Scientist: How does a minibinder grip a site made mostly of strands, where greasy side chains lie among acids and amides that are costly to bury without partners? The target is a DUF1934 domain-containing protein from Planococcaceae.

Target sequence: MQKTVEIKLTTTIRQPDMEEQVMVLESRGTLTEKNQLRYLQYAEQQDDLEIRTTVKLQENEAVIMRSGGLQMRLPFLLHKEQTGNLTNEQGSFMLTTKAHELSVSDTRFMVRYDLSLGSDPVGEYEMEIQFMEVK

Starting binder: DEIERGVYLMLMLLLMHPIKIKEGGPFPFNIRTQGRKIQANVFRKGDILIFIIRDDDGNRYIVEYDRKTKEMKIEKIN

Co-folded model of the target and the binder:
């Protein structure tokens, strides 16, 4: 089953001794439901690059995949470290996530996690995606 | 070098989530790489991103990155 959805993505980035950064993106995408799995897909234009995002949603875990100018796989498992990757012309880089909160509903996905690049901490990220069917 | 690597890492991390740098700024962003911290304020002027950077030793840099040509120019300013 596949639906067209309106997407509101809110990304919050927290780094030590800095004010948090909040960014909002509104877009239109698709929600595909198959065998208790949900796939949320949307695209965005960053200058002359089209970046496509797929979010695989399950209970207590999720995977964010991005392509277009880079290739990224960012897995999440609640309370567990996960290893992802980021690949571009410069090479392949290991990413590590540790999710502290992860929630999935019929219209919302949220994950709050620590992100590291290799062994170097980047910050705490919070990503919330609201997705509502277009009628 | 360390500053160039830092700027490329910042660029990649900004693409991880749909973070659009609006014309103007600042957009503050820090990274840590190889145990050293690089602090930046990022500004956008058309196709150019300008990074005002300070490292752990107090050195300051201006980096201009052209998003169309992918050229990077780094100038140490103290």
């Amino acid at each position: 089953m596949q639906k067209t959805v309106e997407i509101k993505l809110t990304t919050t980035i927290r780094q030590p001794d800095m004010e948090e950064q909040v960014m909002v993106l509104e877009s239109r995408g698709t929600l595909t439901e198959k065998n208790q799995l949900r796939y949320l897909q949307y695209a965005e234009q960053q200058d002359d690059l089209e970046i496509r995002t797929t979010v695989k949603l399950q209970e207590n875990e999720a995977v964010i995949m991005r392509s277009g100018g880079l290739q990224m796989r960012l897995p999440f498992l609640l309370h567990k470290e996960q290893t992802g990757n980021l690949t571009n012309e410069q090479g392949s880089f290991m990413l590590t996530t540790k999710a502290h909160e992860l929630s999935v509903s019929d219209t919302r996905f949220m994950v709050r996690y620590d992100l590291s690049l290799g062994s170097d901490p980047v910050g705490e990220y919070e990503m919330e995606i609201q997705f509502m069917e277009v009628k | 070098d360390e500053i160039e690597r830092g700027v490329y890492l910042m660029l990649m991390l900004l693409l991880m989530h749909p973070i659009k740098i609006k014309e103007g700024g600042p957009f503050p962003f820090n990274i840590r790489t190889q145990g050293r911290k690089i602090q930046a304020n990022v500004f956008r002027k058309g196709d150019i991103l300008i990074f005002i950077i300070r490292d752990d030793d107090g050195n300051r840099y201006i980096v201009e990155y052209d998003r169309k040509t992918k050229e990077m120019k780094i100038e140490k300013i103290n």

Colleague: It has to cover the nonpolar patches while satisfying the polar groups. The structures and outcomes here come from a model, so they are plausible but untested.

Scientist: Take the binder substitutions K20T, Q34V and R44N. Lys20 has no steady contact, Gln34 makes a backbone hydrogen bond to target Asp120, and Arg44 pairs with target Asp47.

Colleague: A large predicted loss, with no reliable pose. Removing the salt bridge may contribute.

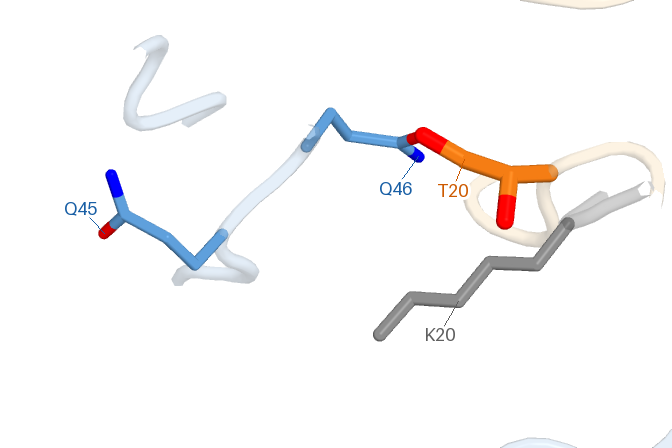
K20T near target Gln45 and Gln46, with the old side chain gray, the new one orange and target residues blue. Each close-up shows one of several predicted models, with close polar atoms joined by dashes; some don't hold up in repeat predictions, and the text doesn't count them.

Scientist: What about L9F, M12W and I31L? On the binder's helix, Leu9 touches target Phe93 and Leu117, and Met12 touches target Leu86 and Phe93. Ile31 has no stable partner.

Colleague: The prediction is a loss, and the placement is uncertain. Two bulky rings may crowd that patch.

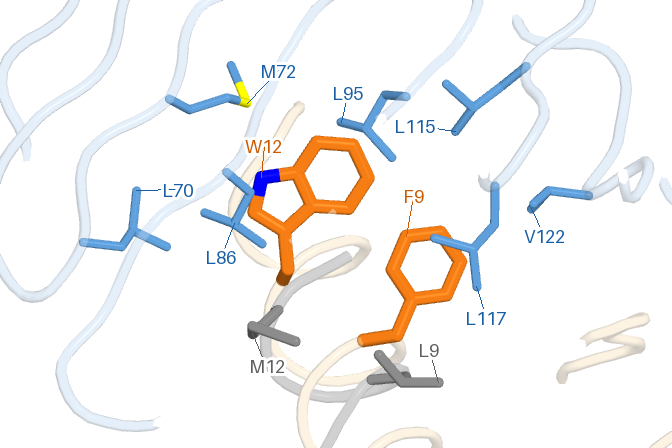
M12W and L9F among target Met72, Leu86, Leu115 and Leu117.

Scientist: And F27L, R32G and T33V, in the first strand? Phe27 rests on target Gln21 and Met23, while the other two graze target Asp120.

Colleague: This mutant shows a predicted loss and no convincing pose. Leucine offers less flat surface, and glycine may loosen the strand.

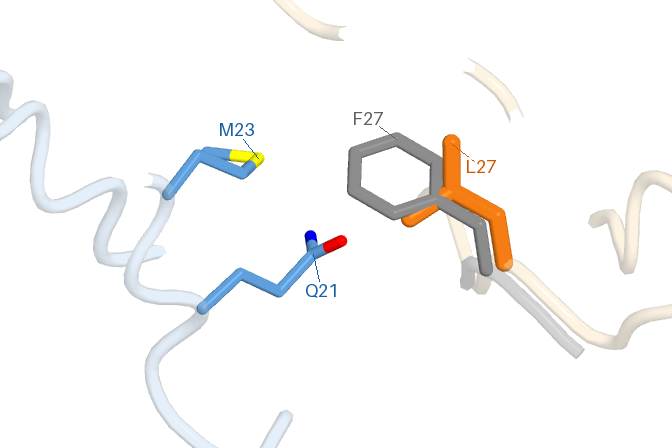
F27L beside target Gln21 and Met23.

Scientist: Consider R5K, L9M, F27Q and R44L. Arg5 brushes target Phe93, Leu9 lies against it, Phe27 covers target Met23, and Arg44 makes its salt bridge.

Colleague: Together they give a predicted loss. Without a dependable pose, I can't apportion blame.

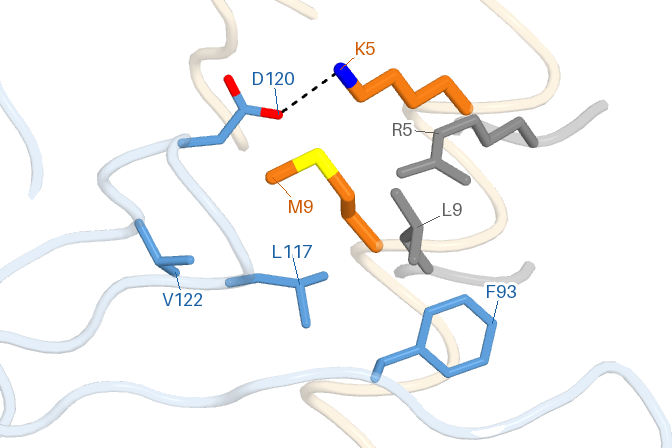
L9M and R5K near target Phe93 and Leu117.

Scientist: L13E, F27E and R44A? Helical Leu13 touches target Val122, Phe27 target Met23, and Arg44 target Asp47.

Colleague: A loss is predicted, with the binding mode unresolved. Carboxylates probably suit those nonpolar neighbors poorly.

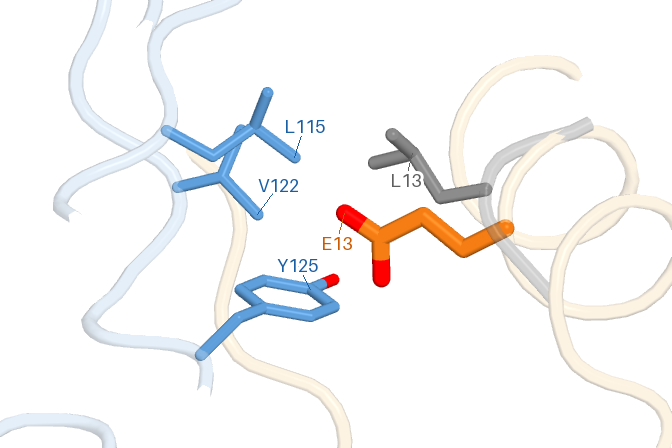
L13E laid onto the earlier design's pose, with target Leu115, Val122 and Tyr125.

Scientist: How do Y8F, L15V and F27Y fare? Tyr8 skims target Gln90, Leu15 touches target Leu70 and bonds through its backbone to target Arg66, and Phe27 covers target Met23.

Colleague: Conservative as they look, they bring a predicted loss and no trustworthy pose. Valine's branching may strain the helix.

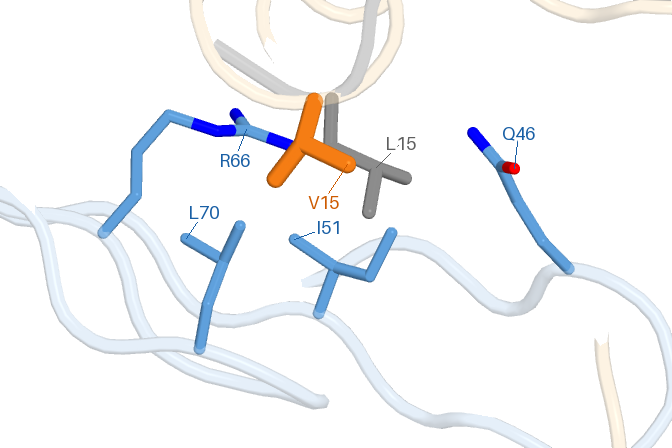
L15V near target Arg66 and Leu70.

Scientist: Take L9G, M16A and N30L. Leu9 meets target Phe93, loop residue Met16 target Met72 and Leu115, and Asn30 target Met18, with a backbone bond to target Gln15.

Colleague: The predicted loss is large, and no pose is credible. Glycine could both weaken the helix and leave Phe93 uncovered.

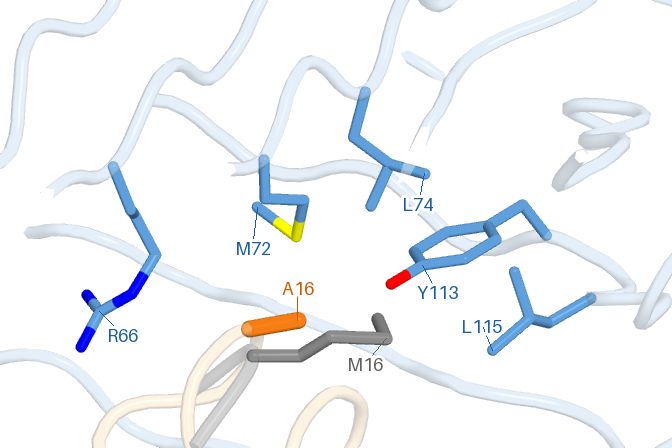
M16A among target Arg66, Met72 and Leu115.

Scientist: What of L15I, I19E and R67I? Leu15 contacts target Leu70, loop residue Ile19 contacts target Met23, and Arg67 pairs with target Asp47.

Colleague: Expect a large loss, with no clear placement. A nonpolar contact and a favorable charge may go at once.

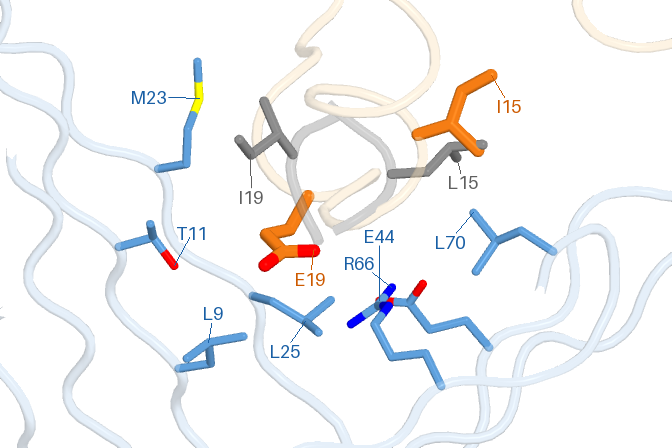
I19E and L15I near target Met23, Leu25, Arg66 and Leu70.

Scientist: Then M12Y, L15N, F29Q and N30F? In order, the old residues touch target Leu86, Leu70, Gln15 and Met18.

Colleague: They amount to a large predicted loss. The pose is too uncertain to explain it.

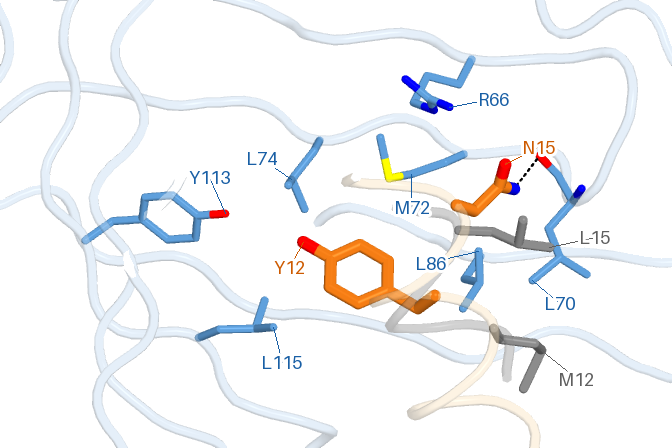
M12Y and L15N near target Arg66, Leu70 and Leu86.

Scientist: Suppose I19E comes with R44K and R67S. Ile19 sits on target Met23, and both arginines pair with target Asp47.

Colleague: That is a predicted loss, with docking unsettled. Lysine keeps its charge, so I suspect the other two, which make the binder more negative beside an acidic region.

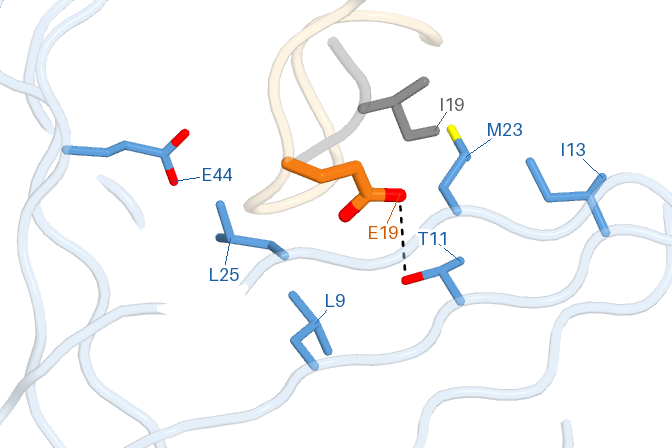
I19E near target Leu9, Met23, Leu25 and Glu44.

Scientist: Y8R, F27Q and T33R? Tyr8 and Thr33 only graze target Gln90 and Asp120, and Phe27 covers target Gln21 and Met23.

Colleague: The model gives a loss and no firm pose. Every Phe27 replacement so far accompanies a loss, though never alone. The starting design remains the current lead.

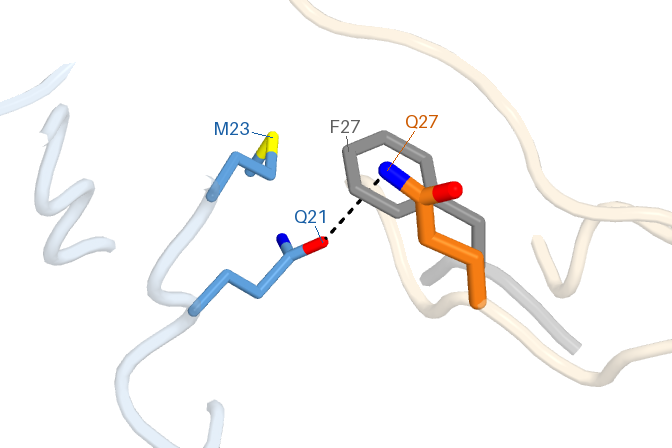
F27Q beside target Gln21 and Met23.

Scientist: What about N30R, R32I and T33H? Asn30 bonds to target Gln15 and touches target Met18. Arg32 and Thr33 scarcely reach target Asp120.

Colleague: A predicted gain, and this mutant becomes the current lead. Arg30 keeps the backbone bond and adds target Pro16 to its contacts. Ile32 settles against target Asp120 and Pro121, while His33 stays marginal. Binder Arg5 now lies on target Phe93. Better packing along the strand may explain the gain.

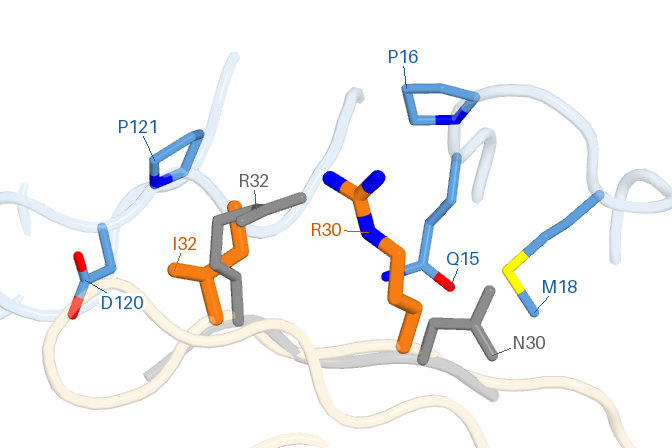
N30R and R32I with target Gln15, Pro16, Met18, Asp120 and Pro121.

Scientist: On that background, L9I, M16G and P18D? Leu9 touches target Phe93 and Leu117, Met16 target Met72, Leu95 and Leu115, and Pro18 target Leu9, Leu25 and Glu44.

Colleague: The current lead takes on all three, with a predicted gain. Ile9 keeps both partners. Gly16 gives up the packing but retains a backbone bond to target Arg66, and Asp18 hydrogen-bonds to target Gln46. Binder Tyr8 gains a bond to target Asn88, while binder Leu15 loses its bond to Arg66. Perhaps a more flexible loop reaches polar partners more easily.

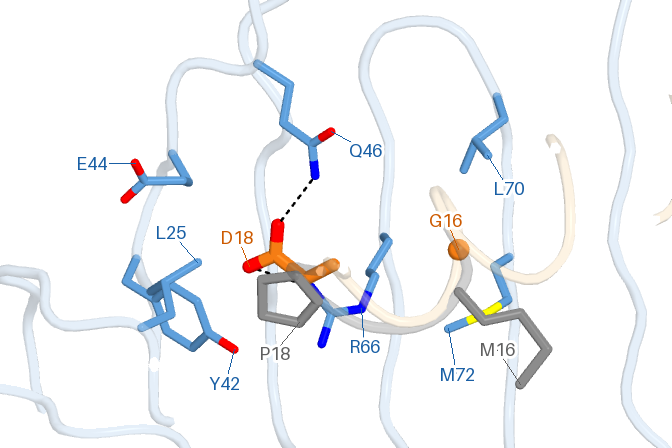
P18D and M16G near target Gln46, Arg66 and Met72.

Scientist: And R5E, Y8I, R44K and D47K? Arg5 touches target Phe93, and Tyr8 contacts target Asn88, Gln90 and Phe93. Binder Arg44 and binder Asp47 have no steady partners here.

Colleague: These yield a predicted gain and are carried forward. The pose shifts, and Glu5 takes over the bond to target Asn88 as Ile8 lets go. Lys44 pairs with target Asp47, which Lys47 just brushes. Binder Ile9 picks up target Leu86, and binder Met10 reaches target Leu117. Improved charge matching may help, though no substitution is isolated.

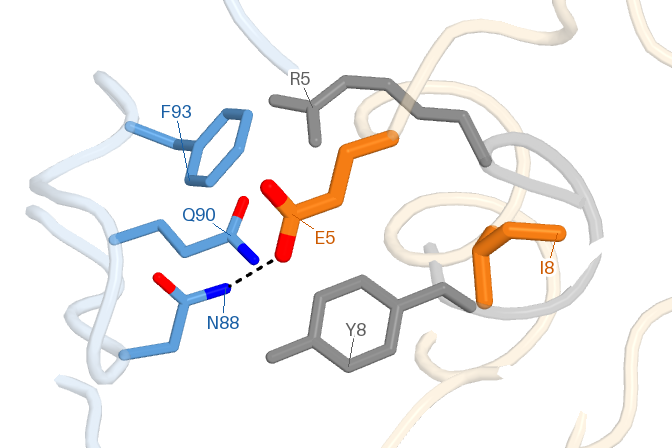
R5E and Y8I beside target Asn88, Gln90 and Phe93.

Scientist: How about G6L, I8R, L13I and D18Y? Gly6 grazes target Phe93, and Ile8 is free. Leu13 now nestles among target Met72, Leu86, Leu115 and Val122, and Asp18 bonds to target Gln46 and Leu70.

Colleague: Against the current lead, a large predicted loss. The binder moves, Ile13 keeps only Val122, and Tyr18 merely skims target Arg66. Leu6 has no steady contact, and Arg8 hardly reaches target Gln90. Losing both the nonpolar anchor and the loop's bonds is the likely cause.

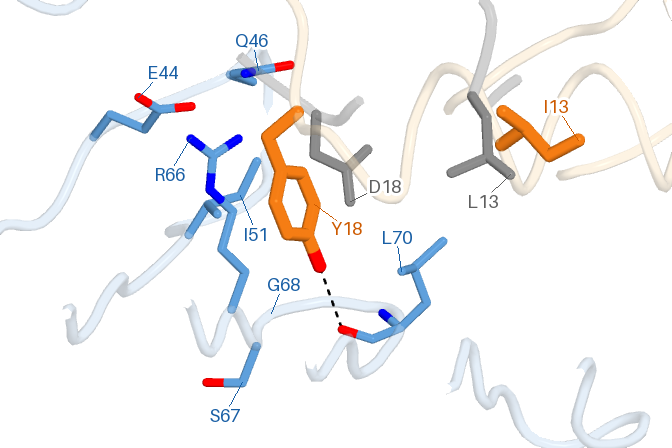
L13I and D18Y near target Gln46, Arg66 and Leu70.

Scientist: E23N, R30E, I32R and K47R? Glu23 sits close to the like-charged target Asp47, which Lys47 grazes. Arg30 bonds to target Gln15 and Asp17, and Ile32 now only brushes target Asp120.

Colleague: The prediction is essentially a tie, so the current lead stays. Asn23 removes the like charge, and Arg47 pairs with target Asp48. Glu30 keeps only the backbone bond to Gln15, and Arg32 remains peripheral. These effects may cancel.

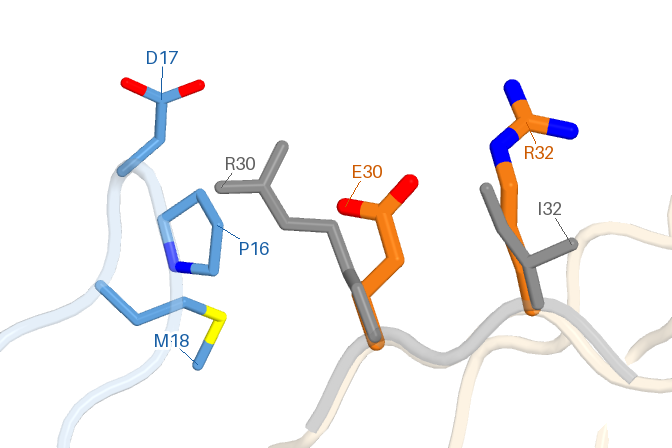
R30E and I32R near target Pro16, Asp17 and Met18.

Scientist: What about L14A, D18W, Q34N and K44R? Helical Leu14 contacts target Gln15, Gln21 and Val122. Asp18 bonds to target Gln46 and Leu70, Gln34 to target Asp120, and Lys44 pairs with target Asp47.

Colleague: This mutant suffers a large predicted loss. Asn34 and Arg44 preserve their interactions, but the pose shifts and Ala14 loses contact. Trp18 lies against target Leu9, Leu25, Glu44, Ile51 and Arg66, which apparently fails to repay the lost hydrogen bonds and helix packing.

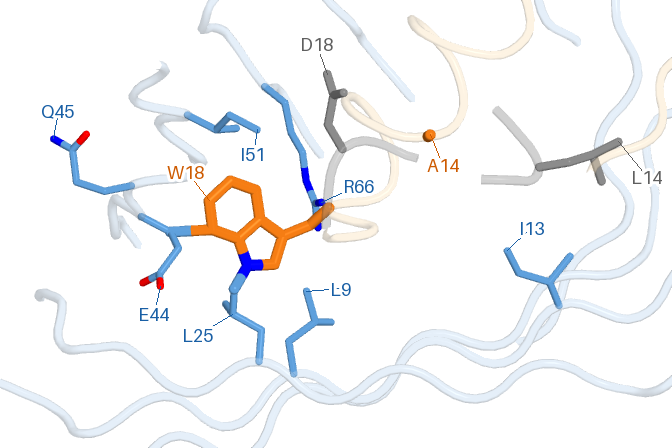
D18W and L14A near target Leu9, Leu25, Glu44, Ile51 and Arg66.

Scientist: Which design comes out best?

Colleague: The one combining R5E, Y8I, L9I, M16G, P18D, N30R, R32I, T33H, R44K and D47K. It shows a large predicted gain over the start, with a confidently modelled interface.

Final binder: DEIEEGVIIMLMLLLGHDIKIKEGGPFPFRIIHQGRKIQANVFKKGKILIFIIRDDDGNRYIVEYDRKTKEMKIEKIN

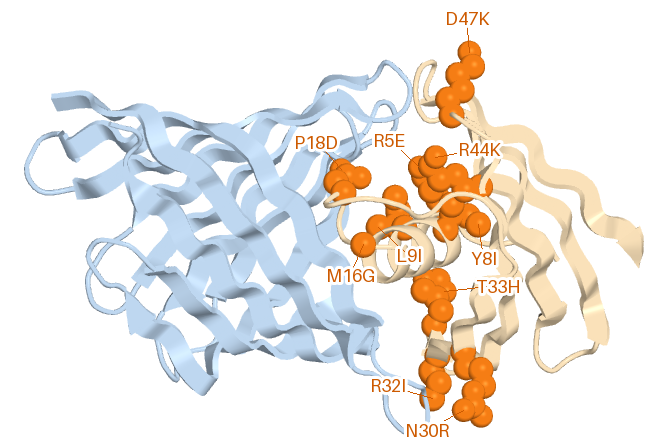
The final complex, with the target pale blue, the binder pale orange and side chains that differ from the start as orange spheres.

Scientist: So what does this target want?

Colleague: The predictions favor nonpolar helix residues, the binder's Ile9, Met10, Leu13 and Leu14, over target Leu86, Phe93, Leu115, Leu117 and Val122, with binder Glu5 bonding to target Asn88. In the following loop, they favor Gly16 and a small polar Asp18 near target Gln46, flanked by His17 on target Met72 and Ile19 on target Leu9. Binder positions 30 and 34 supply backbone bonds to target Gln15 and Asp120, and positive side chains at 44 and 67 suit target Asp47.

They argue against large rings at binder positions 12 and 18, acids at 13 and 19, and trimming Leu14. Keeping binder Phe27 also seems prudent, although it has no steady contact in the final pose. All of this is inferred from substitutions made in groups.